The surface chosen on this target set a mixed chemical problem. Part of it was greasy, with isoleucine, methionine, phenylalanine and proline side chains that gain from being buried. Beside that lay loops whose polar side chains and exposed backbone lose hydrogen bonds to water when covered, and need replacements. A binder had to serve both at once. The target was a STAS/SEC14 domain-containing protein from Flavobacteriaceae, possibly one domain of it. Every structure and every outcome described here was computed; none was measured at the bench.

Target sequence: MRVLLSYDFGNIKVFENYIISVMNEGVTVTSEVNKIINKVIDQYFPNKNFIYIAHRIHSYAVDPAVYTEISQIKNLTGVAVVSANRIALNNAEMEKIFTTKPFEIFYTIEEAVTWANTLNNNNNSTIKK

Starting binder, a minibinder of 63 residues: DDDDDIDDAEREALKKELRKEFFELQKAQEEIERYGDPDAEEELERIQAEMKDIVRKLERLRQ

Here is the predicted structure of the unmutated complex.
């Protein structure tokens, strides 16, 4: 973990190739929340691909504008949702229709991190191609 | 085809309304979950069914 950032809406843990967000109970994810998250992305991944991991401990609502904004982030290579919460899992499955990014659902953070690292190893960081 | 089934502006307006309706249902779900009423399971199931219906409508409108 490179840094832990704390906000009124929750926290963001920044890692080398992914971030993990946790929203506080009762929070709605708005364009304002997403604007703050985009500043974090610009600071820590300015020319580097990354994976967004949403750790949904509680269910929450997402403003429709946020899905459009997320789809426009060029260096976001995938979104993972992690939850053991039945409502949050059901919502994530339905939310797939709102985004064009690769979108996967996991029960554990370990599974999501494994997936994120797999995508990063296949990136064009250098070797290649 | 020839008729005004639905033009691009109508399609986008309908998608916007359906997404807003989905968002309101998500807010209702979160509120019910937060307050934890054991008898709320029927209400949560009804909300989930409405959200699935919205997704089906959005899938028909997606280009």
């Amino acid at each position: 973990m490179r840094v832990l950032l704390s906000y009124d809406f929750g926290n963001i843990k920044v890692f080398e190739n992914y971030i993990i967000s946790v929203m506080n109970e009762g929070v709605t994810v708005t364009s304002e929340v997403n604007k703050i998250i985009n500043k974090v992305i610009d600071q820590y991944f300015p020319n580097k691909n990354f994976i967004y991991i949403a750790h949904r401990i509680h269910s929450y609502a997402v403003d429709p504008a946020v899905y459009t904004e997320i789809s426009q982030i060029k260096n976001l290579t995938g979104v993972a949702v992690v939850s053991a919460n039945r409502i949050a899992l059901n919502n994530a499955e339905m939310e797939k229709i709102f985004t064009t990014k690769p979108f996967e659902i996991f029960y554990t953070i370990e599974e999501a991190v494994t997936w994120a690292n797999t995508l990063n190893n296949n990136n064009n960081s250098t070797i290649k191609k | 085809d020839d008729d005004d089934d639905i033009d691009d502006a109508e399609r986008e307006a309908l998608k916007k309304e359906l997404r807003k309706e989905f968002f309101e249902l998500q807010k209702a779900q979160e509120e019910i979950e937060r307050y934890g009423d054991p008898d709320a399971e029927e209400e949560l199931e009804r909300i989930q069914a409405e959200m699935k219906d919205i997704v089906r409508k959005l899938e028909r409108l997606r280009q």

In the starting model, two binder helices lay on the target. On helix 1, R19 and F22 covered the target's P64, M94, E95 and F98, while F23 sat against T28, A61, V62, D63 and P64. Further along, Q26, Q29, E30 and E33 combined contact with hydrogen bonds to the loops and to N91, and R34 rested on E25 and G26. Helix 2 brought L44 to I87, Q48 to N90 and N91, M51 and V55 to M94, and L58 to F98. Each design below was compared with the best design so far, which at first was this starting binder.

The first design carried two edits, Q29->S and E30->D, both on helix 1. It ranked lower, so neither was kept. Q29 had touched the target's I87 and hydrogen-bonded to N91; S29 made only marginal contact with either. D30 still lay against S59 and Y60 and gained hydrogen bonds to S59 and to the backbone of Y60, but the bond to the backbone of G26 was gone. Both new side chains were shorter, which may have cost reach.

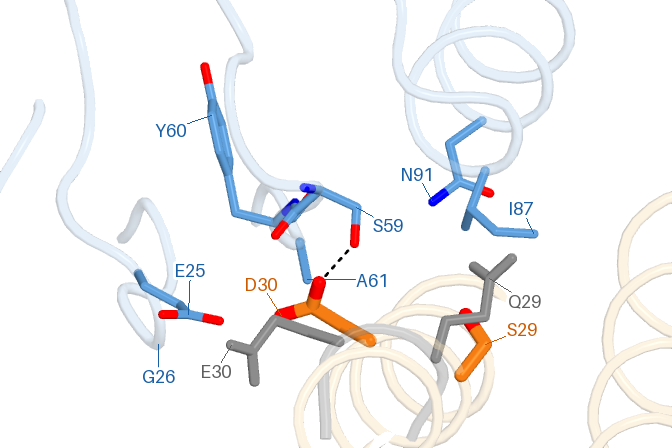
Close-up of the edits Q29->S and E30->D, with the old side chains gray, the new ones orange, and target residues including G26, S59, Y60, I87 and N91 blue. Here and below, any dashes link polar atoms that lie close in one sampled model; a bond that most other predictions lack is treated as absent in the text.

The next design paired F22->I with E33->S on helix 1. It was predicted to bind far worse, and the best design so far was unchanged. F22 had covered the target's M94, E95 and F98, and E33 had hydrogen-bonded to S59 and N85 while touching I87. The model gave no placement reliable enough to read new contacts from. Isoleucine has no aromatic ring and serine no charge, so both sites lost something, but the pair cannot be separated.

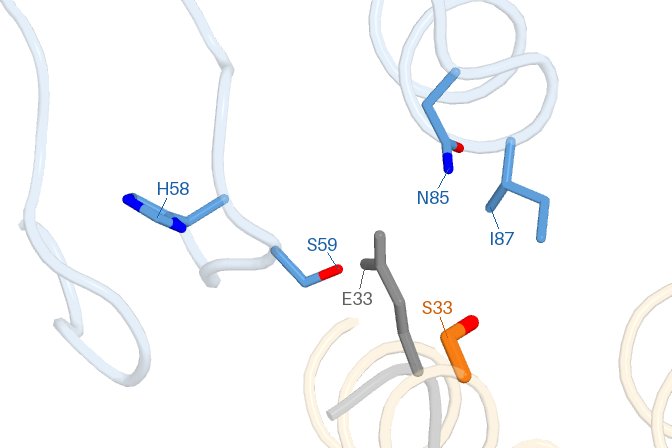
Close-up of the edit E33->S near the target's H58, S59, N85 and I87.

K27->I on helix 1 and E59->D on helix 2 were then tried together. Predicted affinity was essentially unchanged, and the best design so far stayed in place. K27 had rested on the target's A61, whereas I27 only grazed T28 and A61. D59 kept the contact with I97 that E59 had made. Neither site appeared to depend strongly on the side chain replaced, although offsetting effects cannot be excluded.

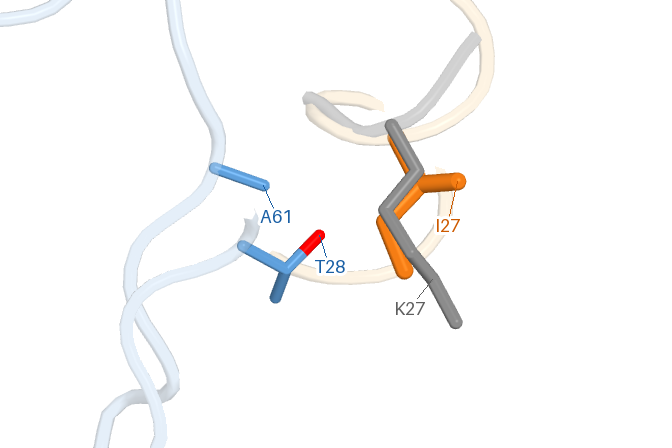
Close-up of the edit K27->I near the target's T28 and A61.

Another design combined Q29->S with E59->K. The modelled interface deteriorated sharply, and both edits were dropped. S29 had no lasting contact with the target, so the touch on I87 and the hydrogen bond to N91 both disappeared. K59 still lay against I97. The binder's L44, itself unedited, also came away from I87. Serine's small size may have left this part of the target poorly covered, though the reversal of charge at position 59 could have contributed.

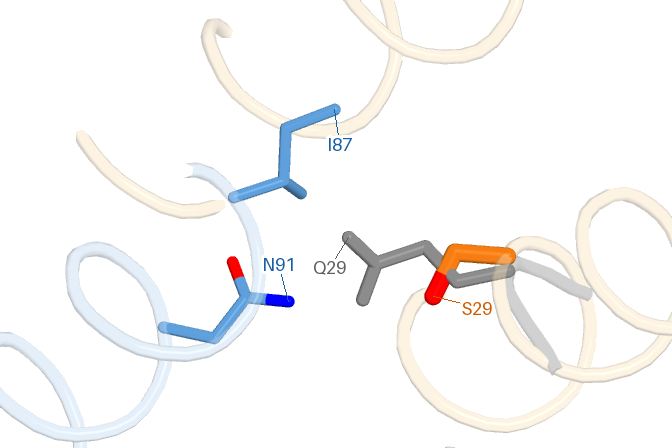
Close-up of the edit Q29->S near the target's I87 and N91.

R34->I on helix 1 and E41->R on helix 2 came next. This design ranked about level with the best design so far, which was retained. I34 kept its contact with the target's E25 but lost G26. E41 had formed a salt bridge with R86, and R41 made no steady contact, as might be expected when two positive charges face each other. Elsewhere, the binder's E30 gained a hydrogen bond to the backbone of V27.

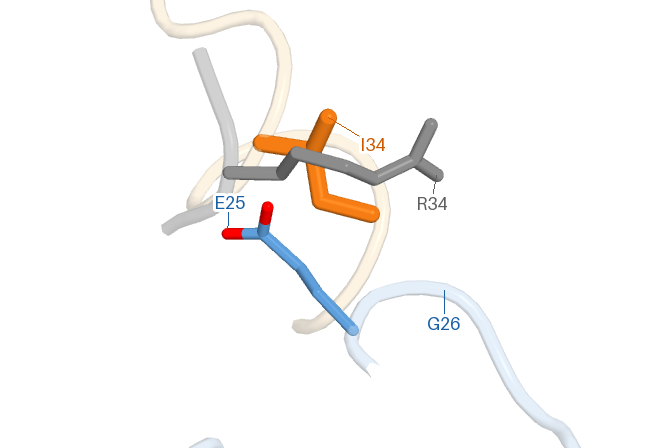
Close-up of the edit R34->I near the target's E25 and G26.

Position 22 was edited again in a design with F22->Q and Q48->K. It was predicted to bind far worse, and neither edit was carried forward. F22 had lain on the target's M94, E95 and F98, while Q48 had hydrogen-bonded to N90 and N91. No trustworthy pose emerged for the new side chains. Glutamine is polar and lacks a ring, a plausible handicap beside M94 and F98, but the lysine may also have mattered.

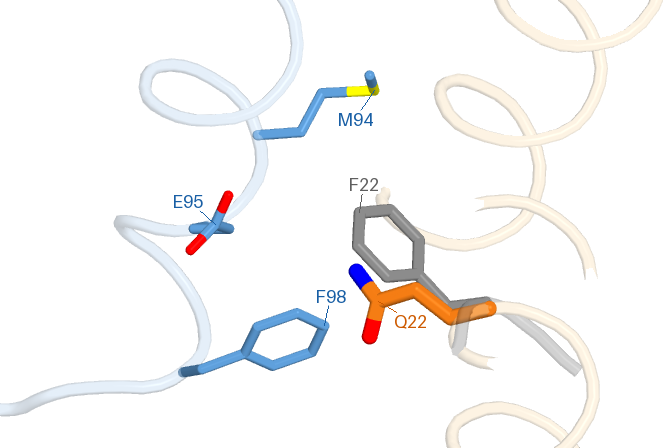
The edit F22->Q laid onto the earlier design's pose, near the target's M94, E95 and F98.

A further design joined F22->N to E33->V. There was a large predicted loss, and the best design so far remained the starting binder. Again the model did not settle on a dependable pose, so the fate of the old contacts with M94, E95 and F98, and with S59, N85 and I87, could not be traced. Asparagine is small and polar where phenylalanine had offered a ring, and valine cannot form the side-chain hydrogen bonds of E33; either change could have hurt.

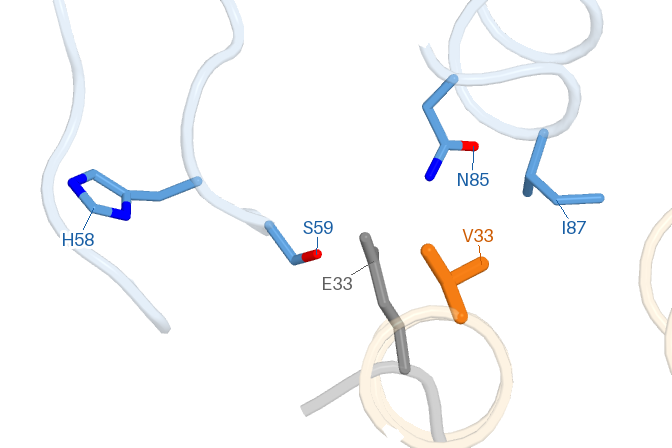
Close-up of the edit E33->V near the target's H58, S59, N85 and I87.

The following design made the edits F22->W and E30->V, both on helix 1. It ranked higher and became the best design so far, with W22 and V30 carried forward. W22 touched the same target residues as F22: M94, E95 and F98. V30 gave up the hydrogen bond to the backbone of G26 but lay on S59, Y60 and A61. There were costs nearby, as Q26 lost its hydrogen bond to E95, E33 lost its bond to N85, and K27 left A61, while E33 gained contact with S59. Added nonpolar surface may have outweighed those losses, but the two edits were not tested apart.

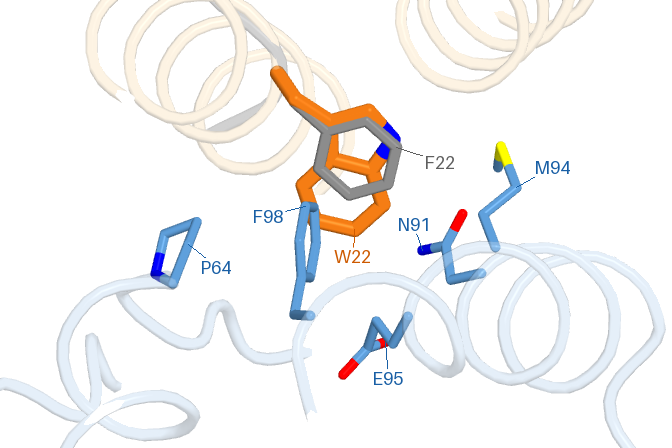
Close-up of the edit F22->W near the target's P64, N91, M94, E95 and F98.

R19->A on helix 1 and E45->A on helix 2 were introduced into that binder. The prediction barely moved, and the best design so far was kept. A19 still touched the target's P64 and F98, as R19 had. E45 had formed a salt bridge with R86 in the model, and A45 had no steady contact. L58 gained F98 while E59 lost I97. The surface salt bridge may have been worth little, since its loss brought no clear penalty.

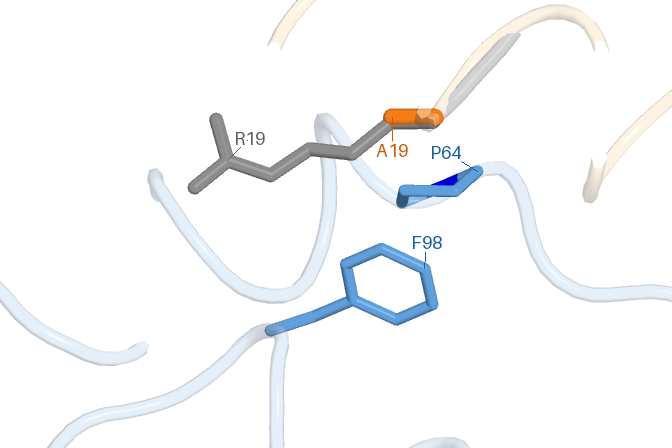
Close-up of the edit R19->A near the target's P64 and F98.

Two larger aromatic side chains were tried together, F23->W and V30->Y. Predicted affinity decreased greatly, and both edits were set aside. W23 kept every target contact of F23, namely T28, V62, D63 and P64. Y30 kept S59 but lost Y60 and A61. Nearby, E33 lost contact with S59 and R34 with G26, while Q48 gained N90. The added bulk may have fitted poorly at one or both positions, but the contacts do not say which.

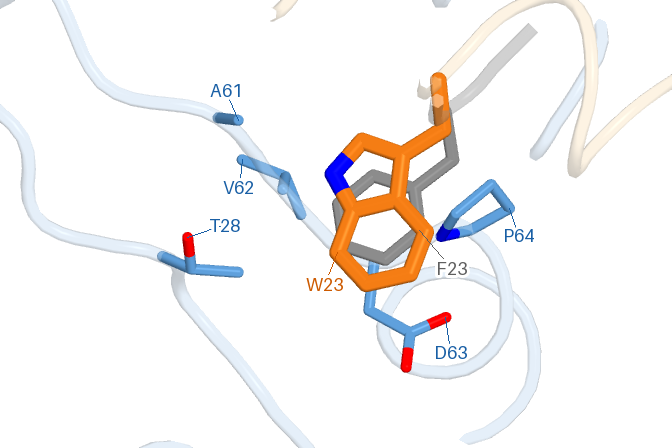
Close-up of the edit F23->W near the target's T28, A61, V62, D63 and P64.

The next pair was R19->H and Q26->N on helix 1. The result was a predicted gain, and this binder became the best design so far, with H19 and N26 carried forward alongside W22 and V30. H19 touched P64 and F98 just as R19 had, and N26 kept both the contact with A61 and the hydrogen bond to the backbone of V62. L58 gained F98 and E59 lost I97, but the same shifts had accompanied R19->A without a gain. The contacts therefore do not explain the improvement.

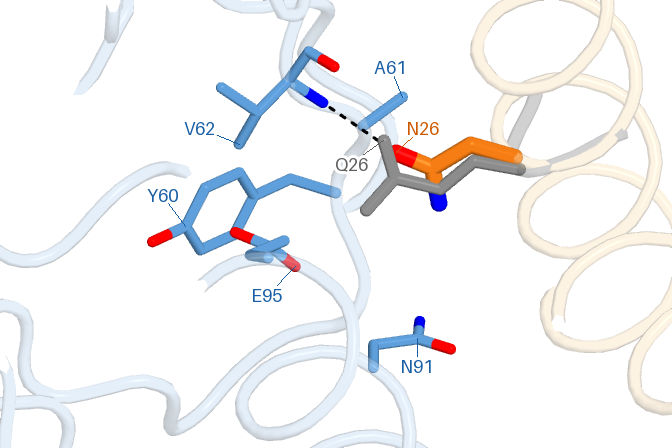
Close-up of the edit Q26->N near the target's Y60, A61, V62, N91 and E95.

E10->Q on helix 1 and K52->W on helix 2 followed. This design performed about the same, and the best design so far stood. Position 10 had no steady contact with the target before or after the edit. K52 had touched M94, and W52 touched both E93 and M94. The wider contact brought no clear predicted benefit, perhaps because lysine's long chain already served M94 well enough.

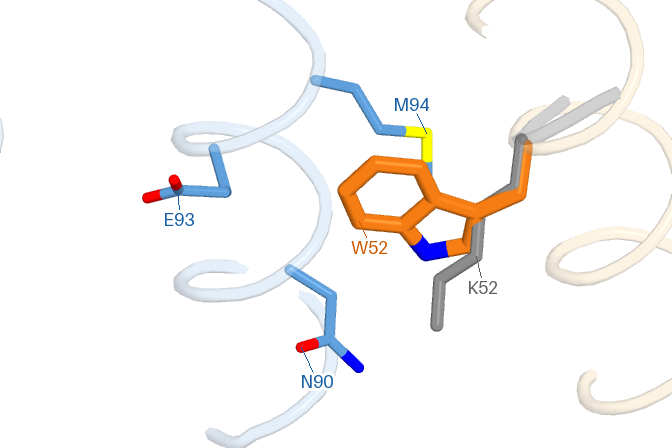
Close-up of the edit K52->W near the target's N90, E93 and M94.

A design with H19->E and V30->Y was then compared. It ranked far lower, leaving H19 and V30 in place. E19 kept P64 but lost F98. Y30 lost G26, kept S59, Y60 and A61, and added contact with I87 and a hydrogen bond to N91. Around them, E33 gained a hydrogen bond to N85 but lost its contact with S59, and I97 was touched by E59 instead of L58. The short, negatively charged glutamate may have suited nonpolar P64 and F98 poorly, though the tyrosine is equally open to suspicion.

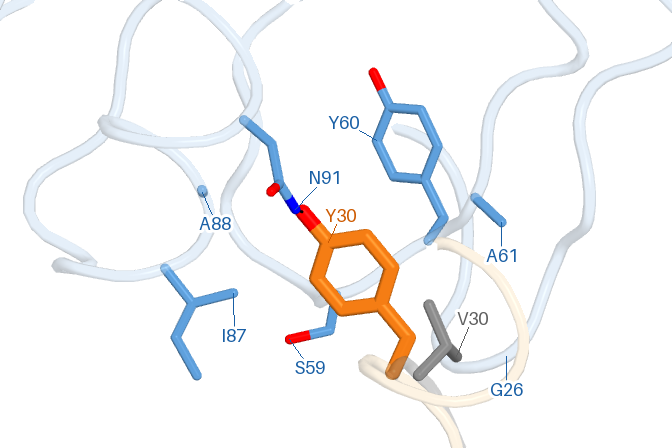
Close-up of the edit V30->Y near target residues including G26, S59, Y60, A61, I87 and N91.

K52->W returned with a different partner, I6->M in the binder's leading loop. No meaningful change was predicted, and neither edit was adopted. Residue 6 had no steady target contact in either form. W52 again touched E93 and M94 where K52 had touched M94 alone. An edit at a site away from the target would be expected to do little directly, and the tryptophan again showed no clear advantage.

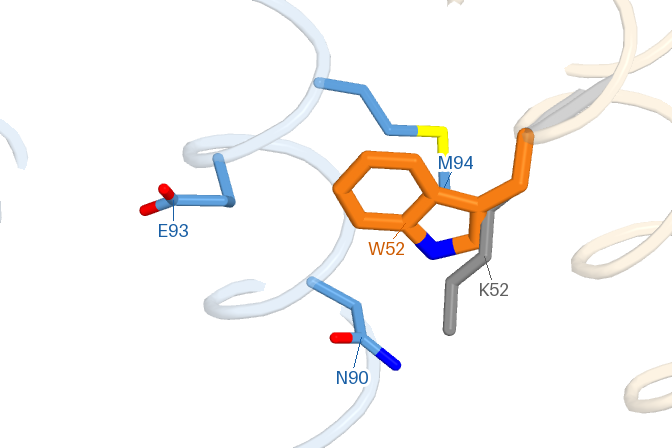
Close-up of the edit K52->W, made alongside I6->M, near the target's N90, E93 and M94.

F23->L on helix 1 was joined by M51->R on helix 2. The modelled interface deteriorated badly, and the best design so far was retained. F23 had covered T28, V62, D63 and P64; L23 kept only D63. R51 still touched M94, as M51 had. W22 lost E95, and both Q29 and E33 lost I87. Leucine is smaller than phenylalanine and has no ring, which may explain the thinner local contact, but the new charge at position 51 could also have done harm.

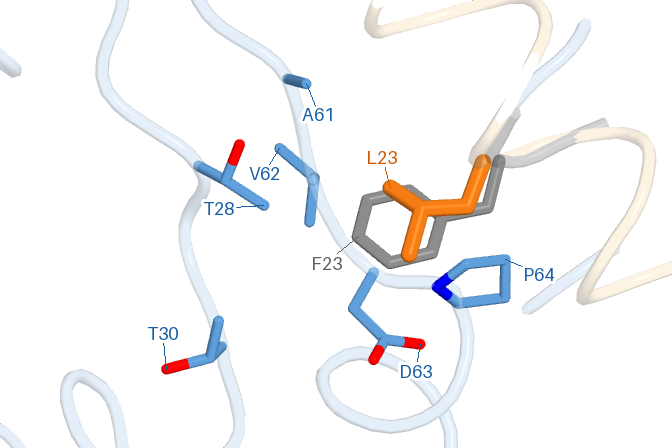
Close-up of the edit F23->L near the target's T28, T30, A61, V62, D63 and P64.

E45->D and K52->W, both on helix 2, were combined next. The design held level with the best design so far, which did not change. E45 had no steady contact in the current binder, whereas D45 formed a salt bridge with R86. W52 touched E93 and M94, and Q48 gained contact with I87. Even with these additions there was no clear predicted gain; a surface charge pair may offer little net benefit when water already serves both charges.

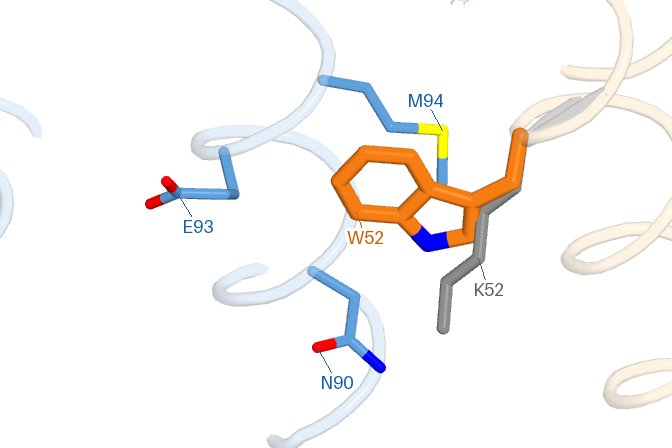
Close-up of the edit K52->W, made alongside E45->D, near the target's N90, E93 and M94.

Another design put phenylalanine back at position 22, W22->F, and added K52->R. Its ranking was about the same, so W22 and K52 stayed. W22 had touched P64, E95 and F98; F22 touched M94, E95 and F98. R52 kept the contact with M94, and Q48 gained I87. Both residues at position 22 are large aromatics, which may be why the exchange was tolerated in this binder.

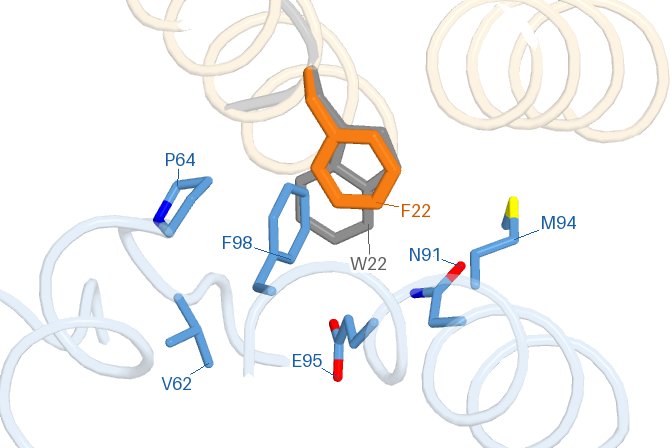
Close-up of the edit W22->F near the target's V62, P64, N91, M94, E95 and F98.

R34->L on helix 1 was paired with M51->Y on helix 2. This design was predicted to bind worse, and neither edit was kept. L34 held E25 but lost G26, much as I34 had done earlier without a clear penalty. Y51 still touched M94. Elsewhere, Q29 and E33 lost I87, and V30 lost G26. Tyrosine's bulk at position 51 may have disturbed the neighboring contacts, but the pair leaves that unproven.

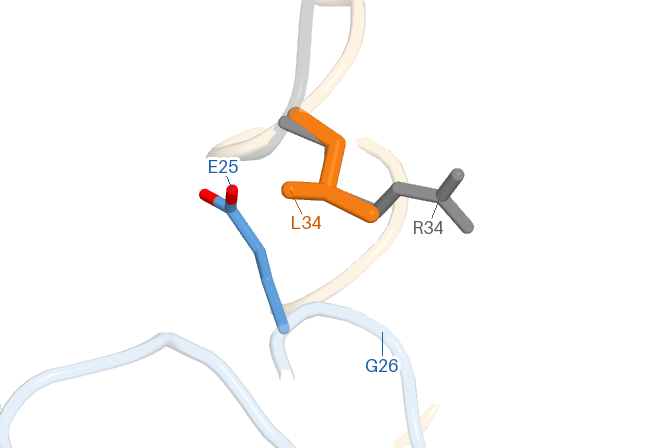
Close-up of the edit R34->L near the target's E25 and G26.

The best design overall was therefore the binder carrying R19->H, F22->W, Q26->N and E30->V. It ranked better than the starting binder, and its modelled interface was confident.

Final binder: DDDDDIDDAEREALKKELHKEWFELNKAQVEIERYGDPDAEEELERIQAEMKDIVRKLERLRQ

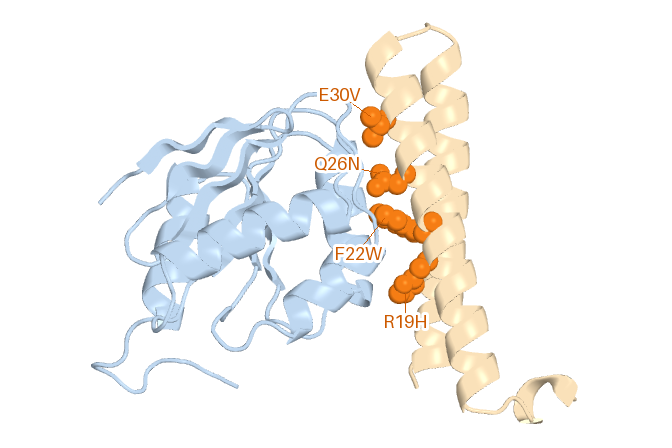
The whole final complex, with the target pale blue, the binder pale orange, and the side chains that differ from the starting binder shown as orange spheres.

Taken together, the predictions favored a binder whose first helix carried most of the interface. Position 22 called for a large aromatic side chain over the target's E95 and F98: tryptophan and phenylalanine both served, while isoleucine, glutamine and asparagine each appeared in designs that fell far behind, always with a second edit. Position 23 favored phenylalanine against T28, V62, D63 and P64, since the designs with tryptophan or leucine there ranked far lower, though again with partners. At position 30, valine featured in a gain, whereas both designs with tyrosine dropped sharply; a compact nonpolar residue looked the safer choice beside S59, Y60 and A61.

Polar reach also appeared to matter. The predictions favored keeping glutamine at position 29, near I87 and N91, over serine, and keeping E33 by S59, although every edit at those sites had company. At position 26, asparagine preserved the hydrogen bond to the backbone of V62. Position 19 accepted histidine, arginine or alanine against P64 and F98, while glutamate came with a large loss.

On helix 2, M51 was best left alone beside M94: arginine and tyrosine each accompanied a decline and the loss of contacts with I87. Position 52 was permissive, with lysine, arginine and tryptophan ranking alike, and charge pairs with R86 brought no clear gain. What the predictions most favored avoiding was a small or polar residue at position 22, tyrosine at position 30, and an acid at position 19.